# Nanobody design review: UPF0260 protein GOX1406

The target was UPF0260 protein GOX1406 from Gluconobacter oxydans.

Target sequence: MTSPTAPFWQTVPLDQMSSEQWESLCDGCGRCCLNKLRDEDTEEVIYTNVACRLLDTHTCRCTDYADRHRKVPDCVTLTPELLAEIDWLPPSCSYRLLRDGFDLPDWHPLRTGNEKGVHSSGASVQDRCISERRAGPLEDHLEDWPGEWPDRSPLCHALKRKG

Starting nanobody sequence: QVQLVESGGGVVQPGRSLRLSCAASGFISSFNEIGWYRQAPGKQRELVARIEIGSDETNYADSVKGRFTISRDNSKNTMYLQMNSLKPEDTAVYYCAALKRLYHVVYRYYWGQGTQVTVSS

In silico complex, binder last:
């Protein structure tokens, strides 16, 4: 018995997902597009409320996703290989949750078909950030984002996720 | 590894000028922002002047506008702070700083060790 009753993100190994499956994991929260400071002493990542110049601060979508590397040449292309090593994704990021053995939140678009759940849950940066074009010095924008991260659920089937 | 080294500090009388220099071990053009900060005894470190490298936009603390000028010489990998009409309240340790993008959306500040500026009669 196979996949119609078990969603792909619970059963397909991250490095074996199709491009369509992989891209659909993103919940559109925008937090990964916030500028971050890596602390010089501890290497801890400290978030700011300053967003990448390509991020639409209301929709939380990249305004030029397909052409983003022409405008931001070092924009991260998140692959399963990079995901295994990256340490600065926000705790609510779908890719981080699945890497760490947790299921997607109940409000995730893949579960509900509703792209607005990330905003109403408080997980997105919608209208809570400022474009780096207007922000001025980054150190004036350090934020200890509120403790309203989405609830995390253990993914029982994630412990059996195999390639 | 980025290293920043300040020089040019000293003791001066009110109304005089000093020019601070900051030499970088790497290319200044590779930074996203360069600047000068200062910290007086018992106070928090504060921004004095900055340049955003891509736009060449500058910003100054209100207390130094019209008196201080930040500049750079990319060929020498050096930035400068020209401090005119110095006042006793300008007395502080001055730090050179650079903000470098390690990769998209992740940045780090690099700091010099500081140079003392004392304005007293």
């Amino acid at each position: 018995m196979t996949s119609p009753t078990a969603p792909f993100w619970q059963t397909v190994p991250l490095d074996q997902m199709s491009s369509e499956q992989w891209e659909s994991l993103c919940d559109g929260c925008g937090r990964c597009c916030l500028n971050k400071l890596r602390d010089e002493d501890t290497e801890e990542v400290i978030y700011t409320n300053v967003a990448c110049r390509l991020l639409d601060t209301h929709t939380c979508r990249c305004t030029d996703y397909a052409d983003r590397h022409r405008k931001v040449p070092d924009c991260v292309t998140l692959t399963p290989e990079l995901l295994a090593e990256i340490d600065w994704l926000p705790p609510s990021c779908s890719y981080r949750l699945l890497r760490d053995g947790f299921d997607l939140p109940d409000w995730h678009p893949l579960r509900t078909g509703n792209e607005k759940g990330v905003h109403s849950s408080g997980a997105s940066v919608q209208d809570r950030c400022i474009s780096e074009r207007r922000a001025g010095p980054l150190e004036d924008h350090l934020e200890d984002w509120p403790g309203e991260w989405p609830d995390r659920s253990p993914l029982c089937h994630a412990l059996k996720r195999k390639g | 590894q980025v290293q920043l080294v300040e020089s040019g500090g000293g003791v001066v009388q009110p109304g005089r000028s000093l020019r601070l220099s900051c030499a970088a071990s790497g290319f200044i053009s590779s930074f996203n922002e360069i600047g000068w900060y200062r910290q007086a005894p018992g106070k928090q470190r504060e921004l004095v002047a900055r340049i955003e490298i891509g736009s060449d936009e500058t910003n100054y603390a209100d207390s130094v506008k019209g008196r201080f000028t930040i500049s750079r010489d990319n060929s020498k990998n050096t930035m400068y702070l020209q401090m005119n009409s110095l006042k006793p309240e300008d007395t502080a340790v001055y730090y050179c700083a650079a903000l470098k993008r390690l990769y998209h959306v992740v940045y780090r500040y690099y700091w010099g060790q500081g140079t003392q500026v004392t304005v007293s009669s």

Every structure and binding effect described here was computed rather than measured.

## 1. N32Y

With N32Y in CDR1, the candidate was predicted to bind more weakly than the starting design, which remained the template. Neither asparagine nor tyrosine made lasting contact with the target here. Binder Leu102 and Tyr103 both lost touch with target Arg38, so the cost may have been indirect.

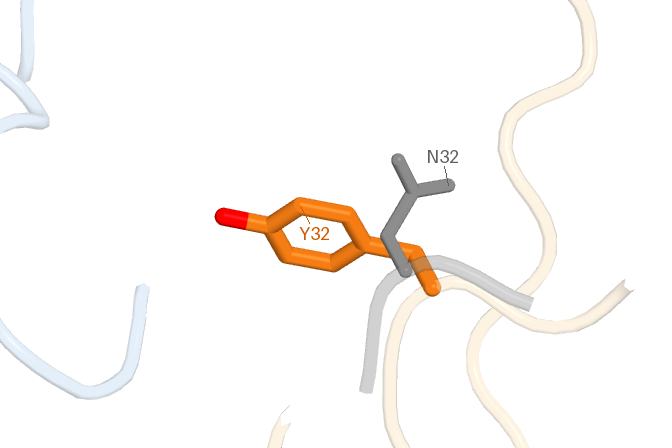
N32Y, with the old side chain gray and the new one orange; target residues, blue in close-ups, were too distant to draw. Throughout, dashed lines are the polar contacts of just the one model drawn; a bond that most other predictions lack is treated as absent in the text.

## 2. N32Y and V105L

Pairing N32Y with V105L in CDR3 made predicted binding slightly stronger. Binder Val105 had rested against target Cys33, Leu34 and Trp88. Leucine gave up Trp88 but reached target Asn35 and Cys52, kept the main-chain hydrogen bond to Lys36 and added one to Asp74. Since N32Y alone had been unfavorable, the gain pointed to leucine, whose extra length probably fitted these target loops better. Both changes entered the template.

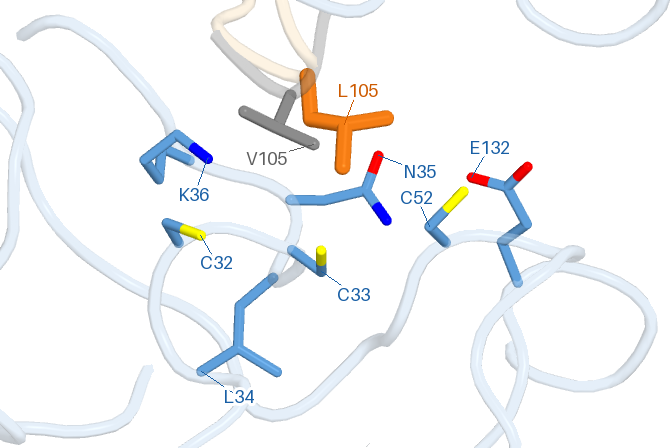
V105L among target Cys33, Leu34, Asn35, Lys36 and Cys52.

## 3. N59W

Predicted affinity fell with N59W in CDR2, and the change was dropped. Binder Asn59 had only grazed target Pro137, and tryptophan found no stable partner. Binder His104 also lost hydrogen bonds to target Cys32, Lys36 and Asp74, suggesting that the bulky ring disturbed how CDR3 was seated.

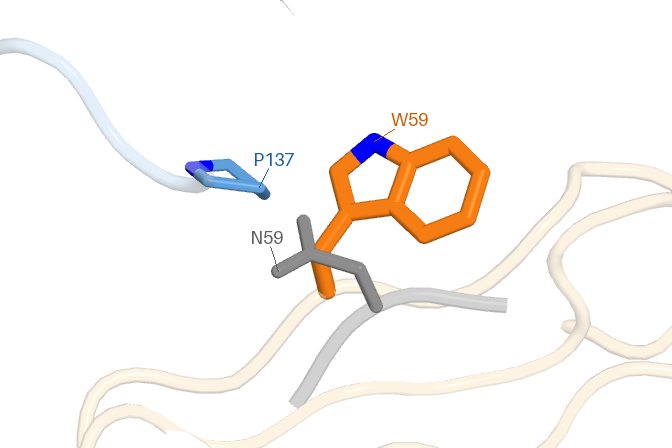
N59W near target Pro137.

## 4. E52L

E52L in CDR2 was predicted to improve binding slightly and was carried forward. Binder Glu52 had made no lasting contact, whereas leucine lay against target Gly136 and Pro137. A nonpolar side chain plausibly suited the proline ring better than a carboxylate did. Binder Tyr32 also engaged target Gly136 and Leu138, and binder Arg50 formed a salt bridge with target Glu139.

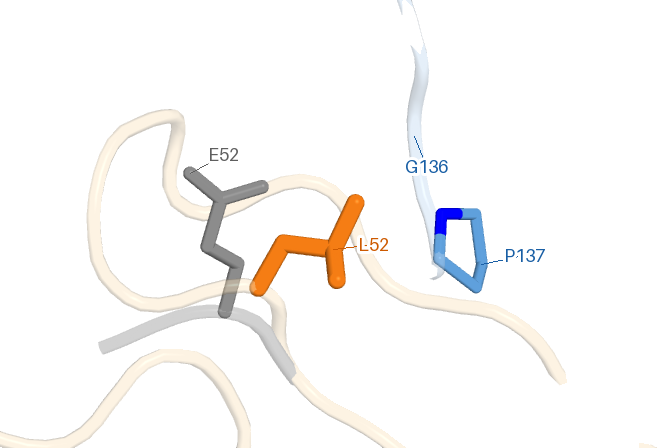
E52L beside target Gly136 and Pro137.

## 5. R101S and R108D

The CDR3 changes R101S and R108D together weakened predicted binding, so neither was kept. Binder Ser101 replaced a salt bridge to target Asp74 with a hydrogen bond. Binder Asp108 turned a like-charge encounter with target Arg38 into a salt bridge, but gave up the bridge to target Glu43. Binder Tyr32 also lost its hold on target Gly136 and Leu138. The decline could not be assigned to either change alone.

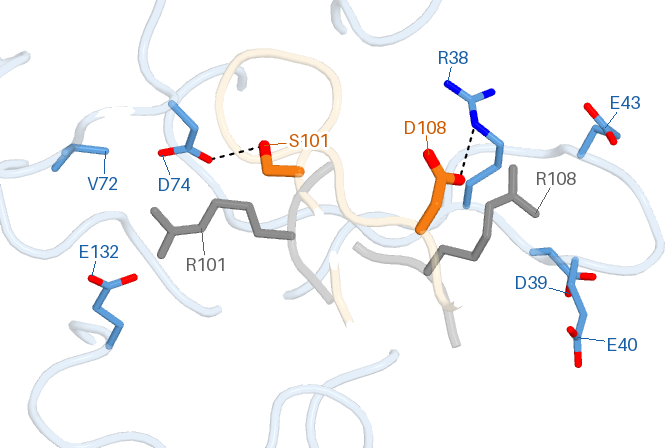
R108D and R101S with target Arg38, Glu40, Glu43 and Asp74.

## 6. L52V and N59Y

Predicted affinity hardly moved with L52V and N59Y in CDR2, and the template stood. Like leucine, binder Val52 covered target Gly136 and Pro137, while binder Tyr59 met that proline more fully than asparagine had. The added contact brought no net benefit, although opposing effects could have cancelled.

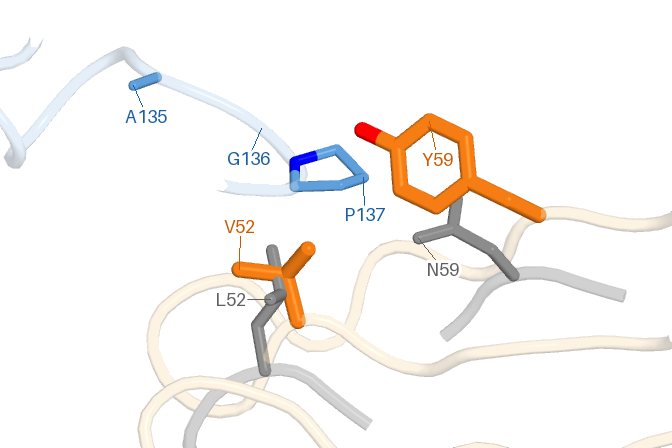
L52V and N59Y alongside target Ala135, Gly136 and Pro137.

## 7. V106I

The candidate carrying V106I in CDR3 was predicted to bind slightly more tightly and became the template. Both side chains contacted target Lys36 and Trp88. Isoleucine's extra carbon may have filled the space by the lysine chain and indole ring more snugly. Next door, binder Tyr107 gained contact with target Leu37.

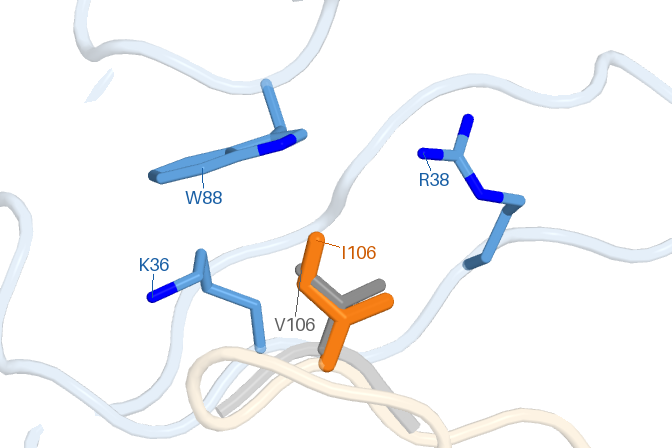
V106I with target Lys36, Arg38 and Trp88.

## 8. R108T

R108T in CDR3 left predicted binding about the same and was not adopted. Binder Arg108 had formed a salt bridge with target Glu43 while lying against the similarly charged target Arg38. Threonine hydrogen-bonded to the backbone of Arg38 instead. Removing attraction and repulsion together may have been an even trade.

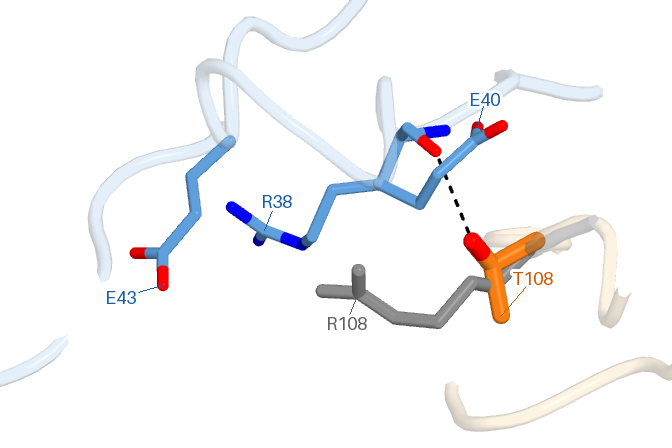
R108T near target Arg38, Glu40 and Glu43.

## 9. L52W, N59F, H104N and L105Q

Combining L52W and N59F in CDR2 with H104N and L105Q in CDR3 made predicted binding far weaker, and the candidate was discarded. Binder Trp52 met target Arg133 instead of Gly136 and Pro137, and binder Phe59 found no partner. Binder Asn104 lacked histidine's hydrogen bonds to the backbone of target Cys32 and Val76, and its contact with Cys75. Binder Gln105 hydrogen-bonded to target Cys33 but let go of Leu34, Asn35 and Cys52. Poorer fit at both patches was a plausible cause, with no single change isolated.

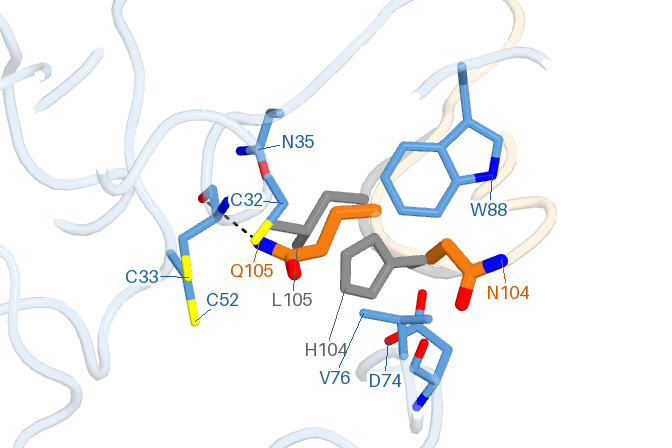
L105Q and H104N among target Cys32, Cys33, Cys52, Asp74 and Val76.

## 10. L99G

Predicted affinity fell sharply with L99G in CDR3, so leucine stayed. Binder Leu99 had nestled against target Leu37 and Leu138, spanning a strand and a helix. The glycine candidate could not be placed reliably on the target, leaving its contacts unknown. Removing the side chain probably emptied a hydrophobic junction and may also have loosened the base of CDR3.

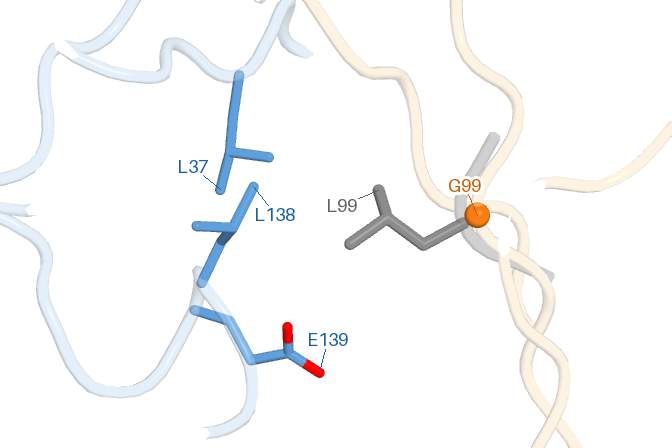
L99G with target Leu37, Leu138 and Glu139.

## 11. R101Q, Y103Q, L105G and I106V

Together, R101Q, Y103Q, L105G and I106V in CDR3 were predicted to impair binding, and none was retained. Binder Gly105 preserved the main-chain bond to target Lys36 but lost all of leucine's packing, while Val106 undid an earlier small gain. Binder Gln101 exchanged salt bridges with target Asp74 and Glu132 for a hydrogen bond to Asp74, and binder Gln103 bonded to target Trp88. Reduced nonpolar contact may have contributed, though the effects were not separable.

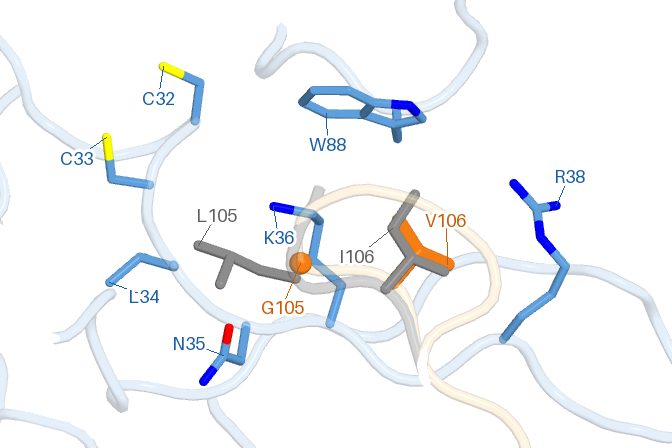
L105G and I106V beside target Cys33, Leu34, Asn35, Lys36 and Trp88.

## 12. S30G, E33S, L102V and Y109L

With S30G and E33S in CDR1 and L102V and Y109L in CDR3, predicted affinity rose, and this candidate became the template. Binder Glu33 had placed a negative charge near target Glu139, whereas serine offered it a hydrogen bond. Binder Leu109 gave up tyrosine's bond to Glu139, but contacted target Asp39 and paired its backbone with those of target Arg38 and Glu40. Binder positions 30 and 102 had no lasting contacts before or after. Relief of repulsion and longer pairing along the target strand were both reasonable explanations, neither tested alone.

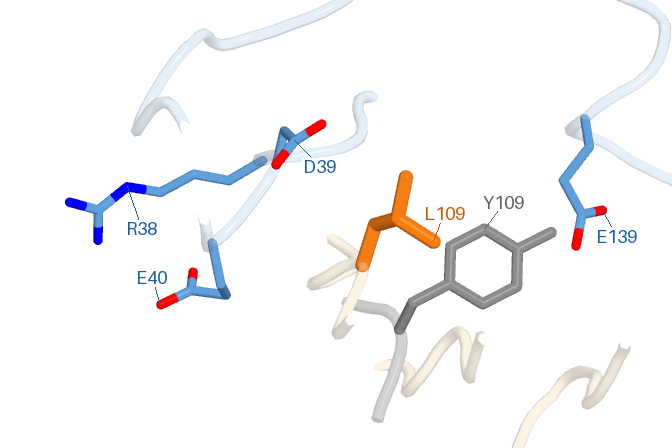
Y109L alongside target Arg38, Asp39, Glu40 and Glu139.

## 13. Y32N, Y103R, L105D and L109K

The candidate with Y32N, Y103R, L105D and L109K was predicted to bind about as tightly as the template, which was retained. Binder Asn32 lost contact with target Leu138. Binder Asp105 surrendered leucine's packing but formed a salt bridge with target Lys36. Binder Arg103 hydrogen-bonded to the backbone of target Asp74, and binder Lys109 paired with target Glu139. Main-chain bonds from binder positions 105 and 109 survived, and the new polar contacts may have offset the lost packing.

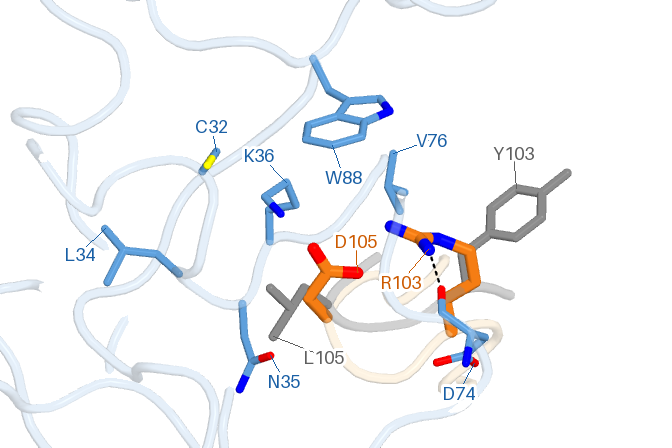
L105D and Y103R with target Asn35, Lys36, Asp74 and Trp88.

## 14. Y32N

On its own, Y32N in CDR1 had little effect on predicted binding and was not kept. Binder Tyr32 had leaned on target Leu138 and hydrogen-bonded to its backbone, while the shorter asparagine did neither. Those contacts apparently contributed little in this template.

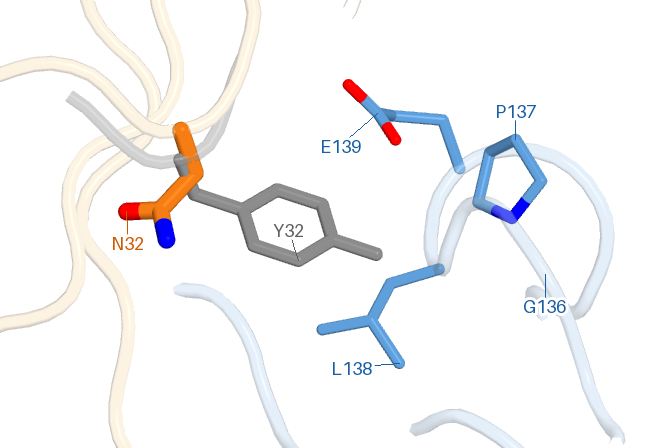
Y32N near target Gly136, Pro137, Leu138 and Glu139.

## 15. Y32R, E57T, R101Q and R108T

Predicted affinity stayed roughly level with Y32R, E57T, R101Q and R108T, leaving the template in place. Binder Arg32 still touched target Leu138 but hydrogen-bonded to the backbone of Gly136 instead. Position 57 in CDR2 remained out of contact. Binder Gln101 and Thr108 lost the salt bridges to target Asp74 and Glu40, respectively. Either these were dispensable, or new framework contacts with target His157, Ala158 and Leu159 compensated.

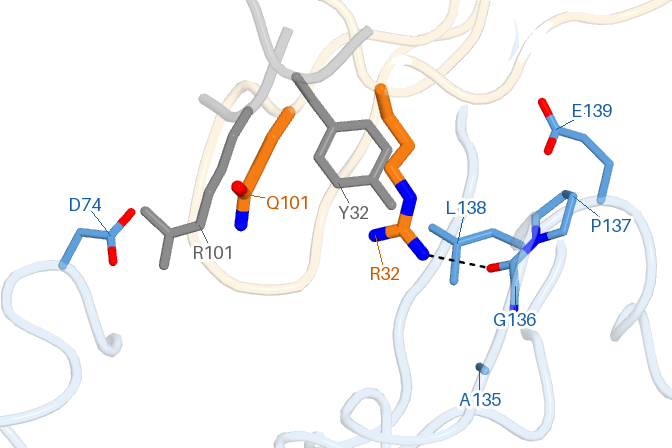
Y32R and R101Q with target Asp74, Gly136 and Leu138.

## 16. R101Q and R108E

R101Q and R108E in CDR3 were predicted to leave binding essentially unchanged, and neither was adopted. Binder Gln101 lost the bridge to target Asp74, and binder Glu108 remained against target Glu40 despite now sharing its charge. Tolerance of this reversal suggested that charge mattered little here, perhaps because target Arg38 and Glu40 presented both signs.

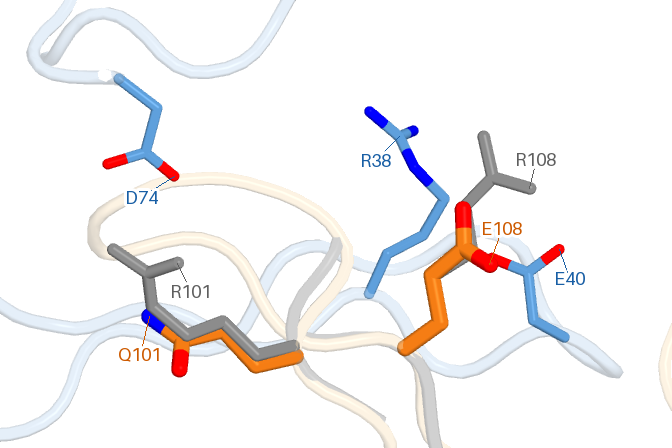
R108E and R101Q near target Arg38, Glu40 and Asp74.

## 17. Y32D

Y32D in CDR1 made no appreciable difference to predicted affinity, so tyrosine stayed. Like asparagine, aspartate lost the contacts with target Leu138, reinforcing the inference that this template did not depend on an aromatic ring at binder position 32.

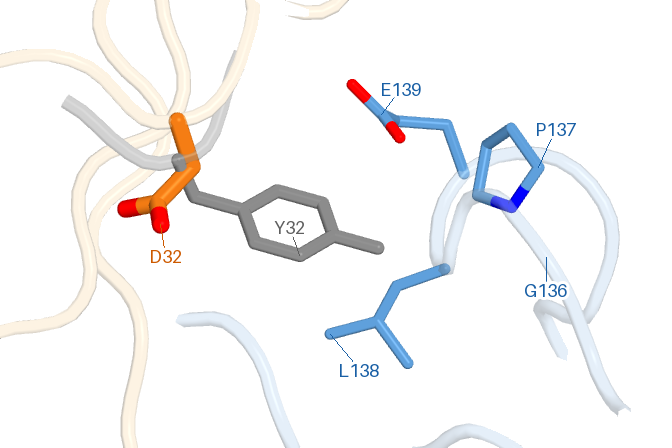
Y32D with target Gly136, Pro137, Leu138 and Glu139.

## 18. R101A

Predicted binding was much the same after R101A in CDR3, and the template was kept. Alanine removed the salt bridge to target Asp74 and made no contact of its own, while binder His104 still engaged Asp74 through the main chain. The bridge therefore seemed dispensable, as can happen when water competes for charged groups.

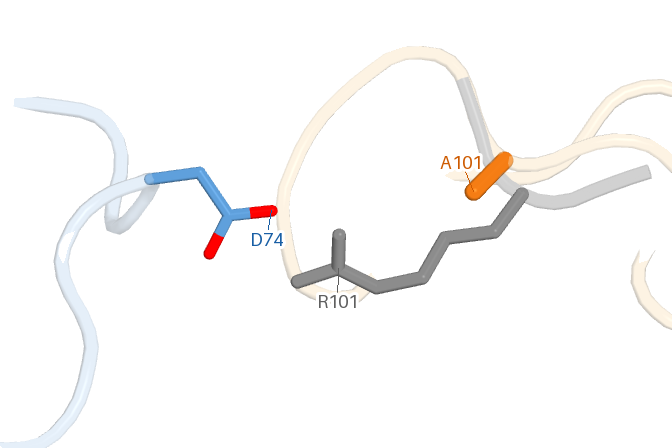
R101A near target Asp74.

## The final design and what the target wants

Candidate 12 was the best design overall and was predicted to bind far more tightly than the start, with a confidently modelled interface. It carried S30G, N32Y, E33S, E52L, L102V, V105L, V106I and Y109L.

Final sequence: QVQLVESGGGVVQPGRSLRLSCAASGFISGFYSIGWYRQAPGKQRELVARILIGSDETNYADSVKGRFTISRDNSKNTMYLQMNSLKPEDTAVYYCAALKRVYHLIYRLYWGQGTQVTVSS

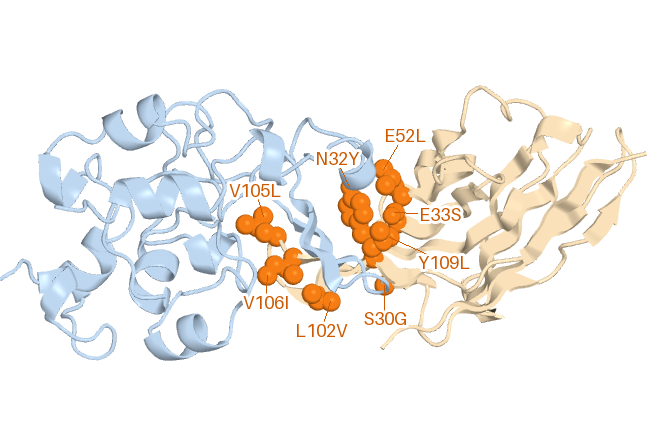
The final complex, with the target pale blue, the binder pale orange and side chains that differ from the start as orange spheres.

The predictions favored a CDR3 whose backbone, at positions 105, 107 and 109, paired with target Lys36, Arg38 and Glu40. Mostly nonpolar contacts surrounded this pairing: binder Leu99 and Tyr107 met target Leu37, binder Ile106 met target Trp88, and binder His104 lay against target Cys52, Val72, Asp74 and Cys75. Leucine was preferred to valine at binder position 105, although aspartate bridging to target Lys36 was tolerated alongside other changes.

Around target Pro137 to Glu139, the predictions favored a medium-sized aliphatic residue at binder position 52. A small hydrogen-bond donor at 33 and leucine at 109 were supported only as part of a group. Binder positions 32, 101 and 108 accepted varied side chains in later templates, so their contacts appeared less important.

The clearest changes to avoid were glycine at binder position 99 and tryptophan at 59. Predicted binding also suffered when Ser101 accompanied Asp108, and in combinations that put glycine or glutamine at 105 while altering neighboring CDR3 residues.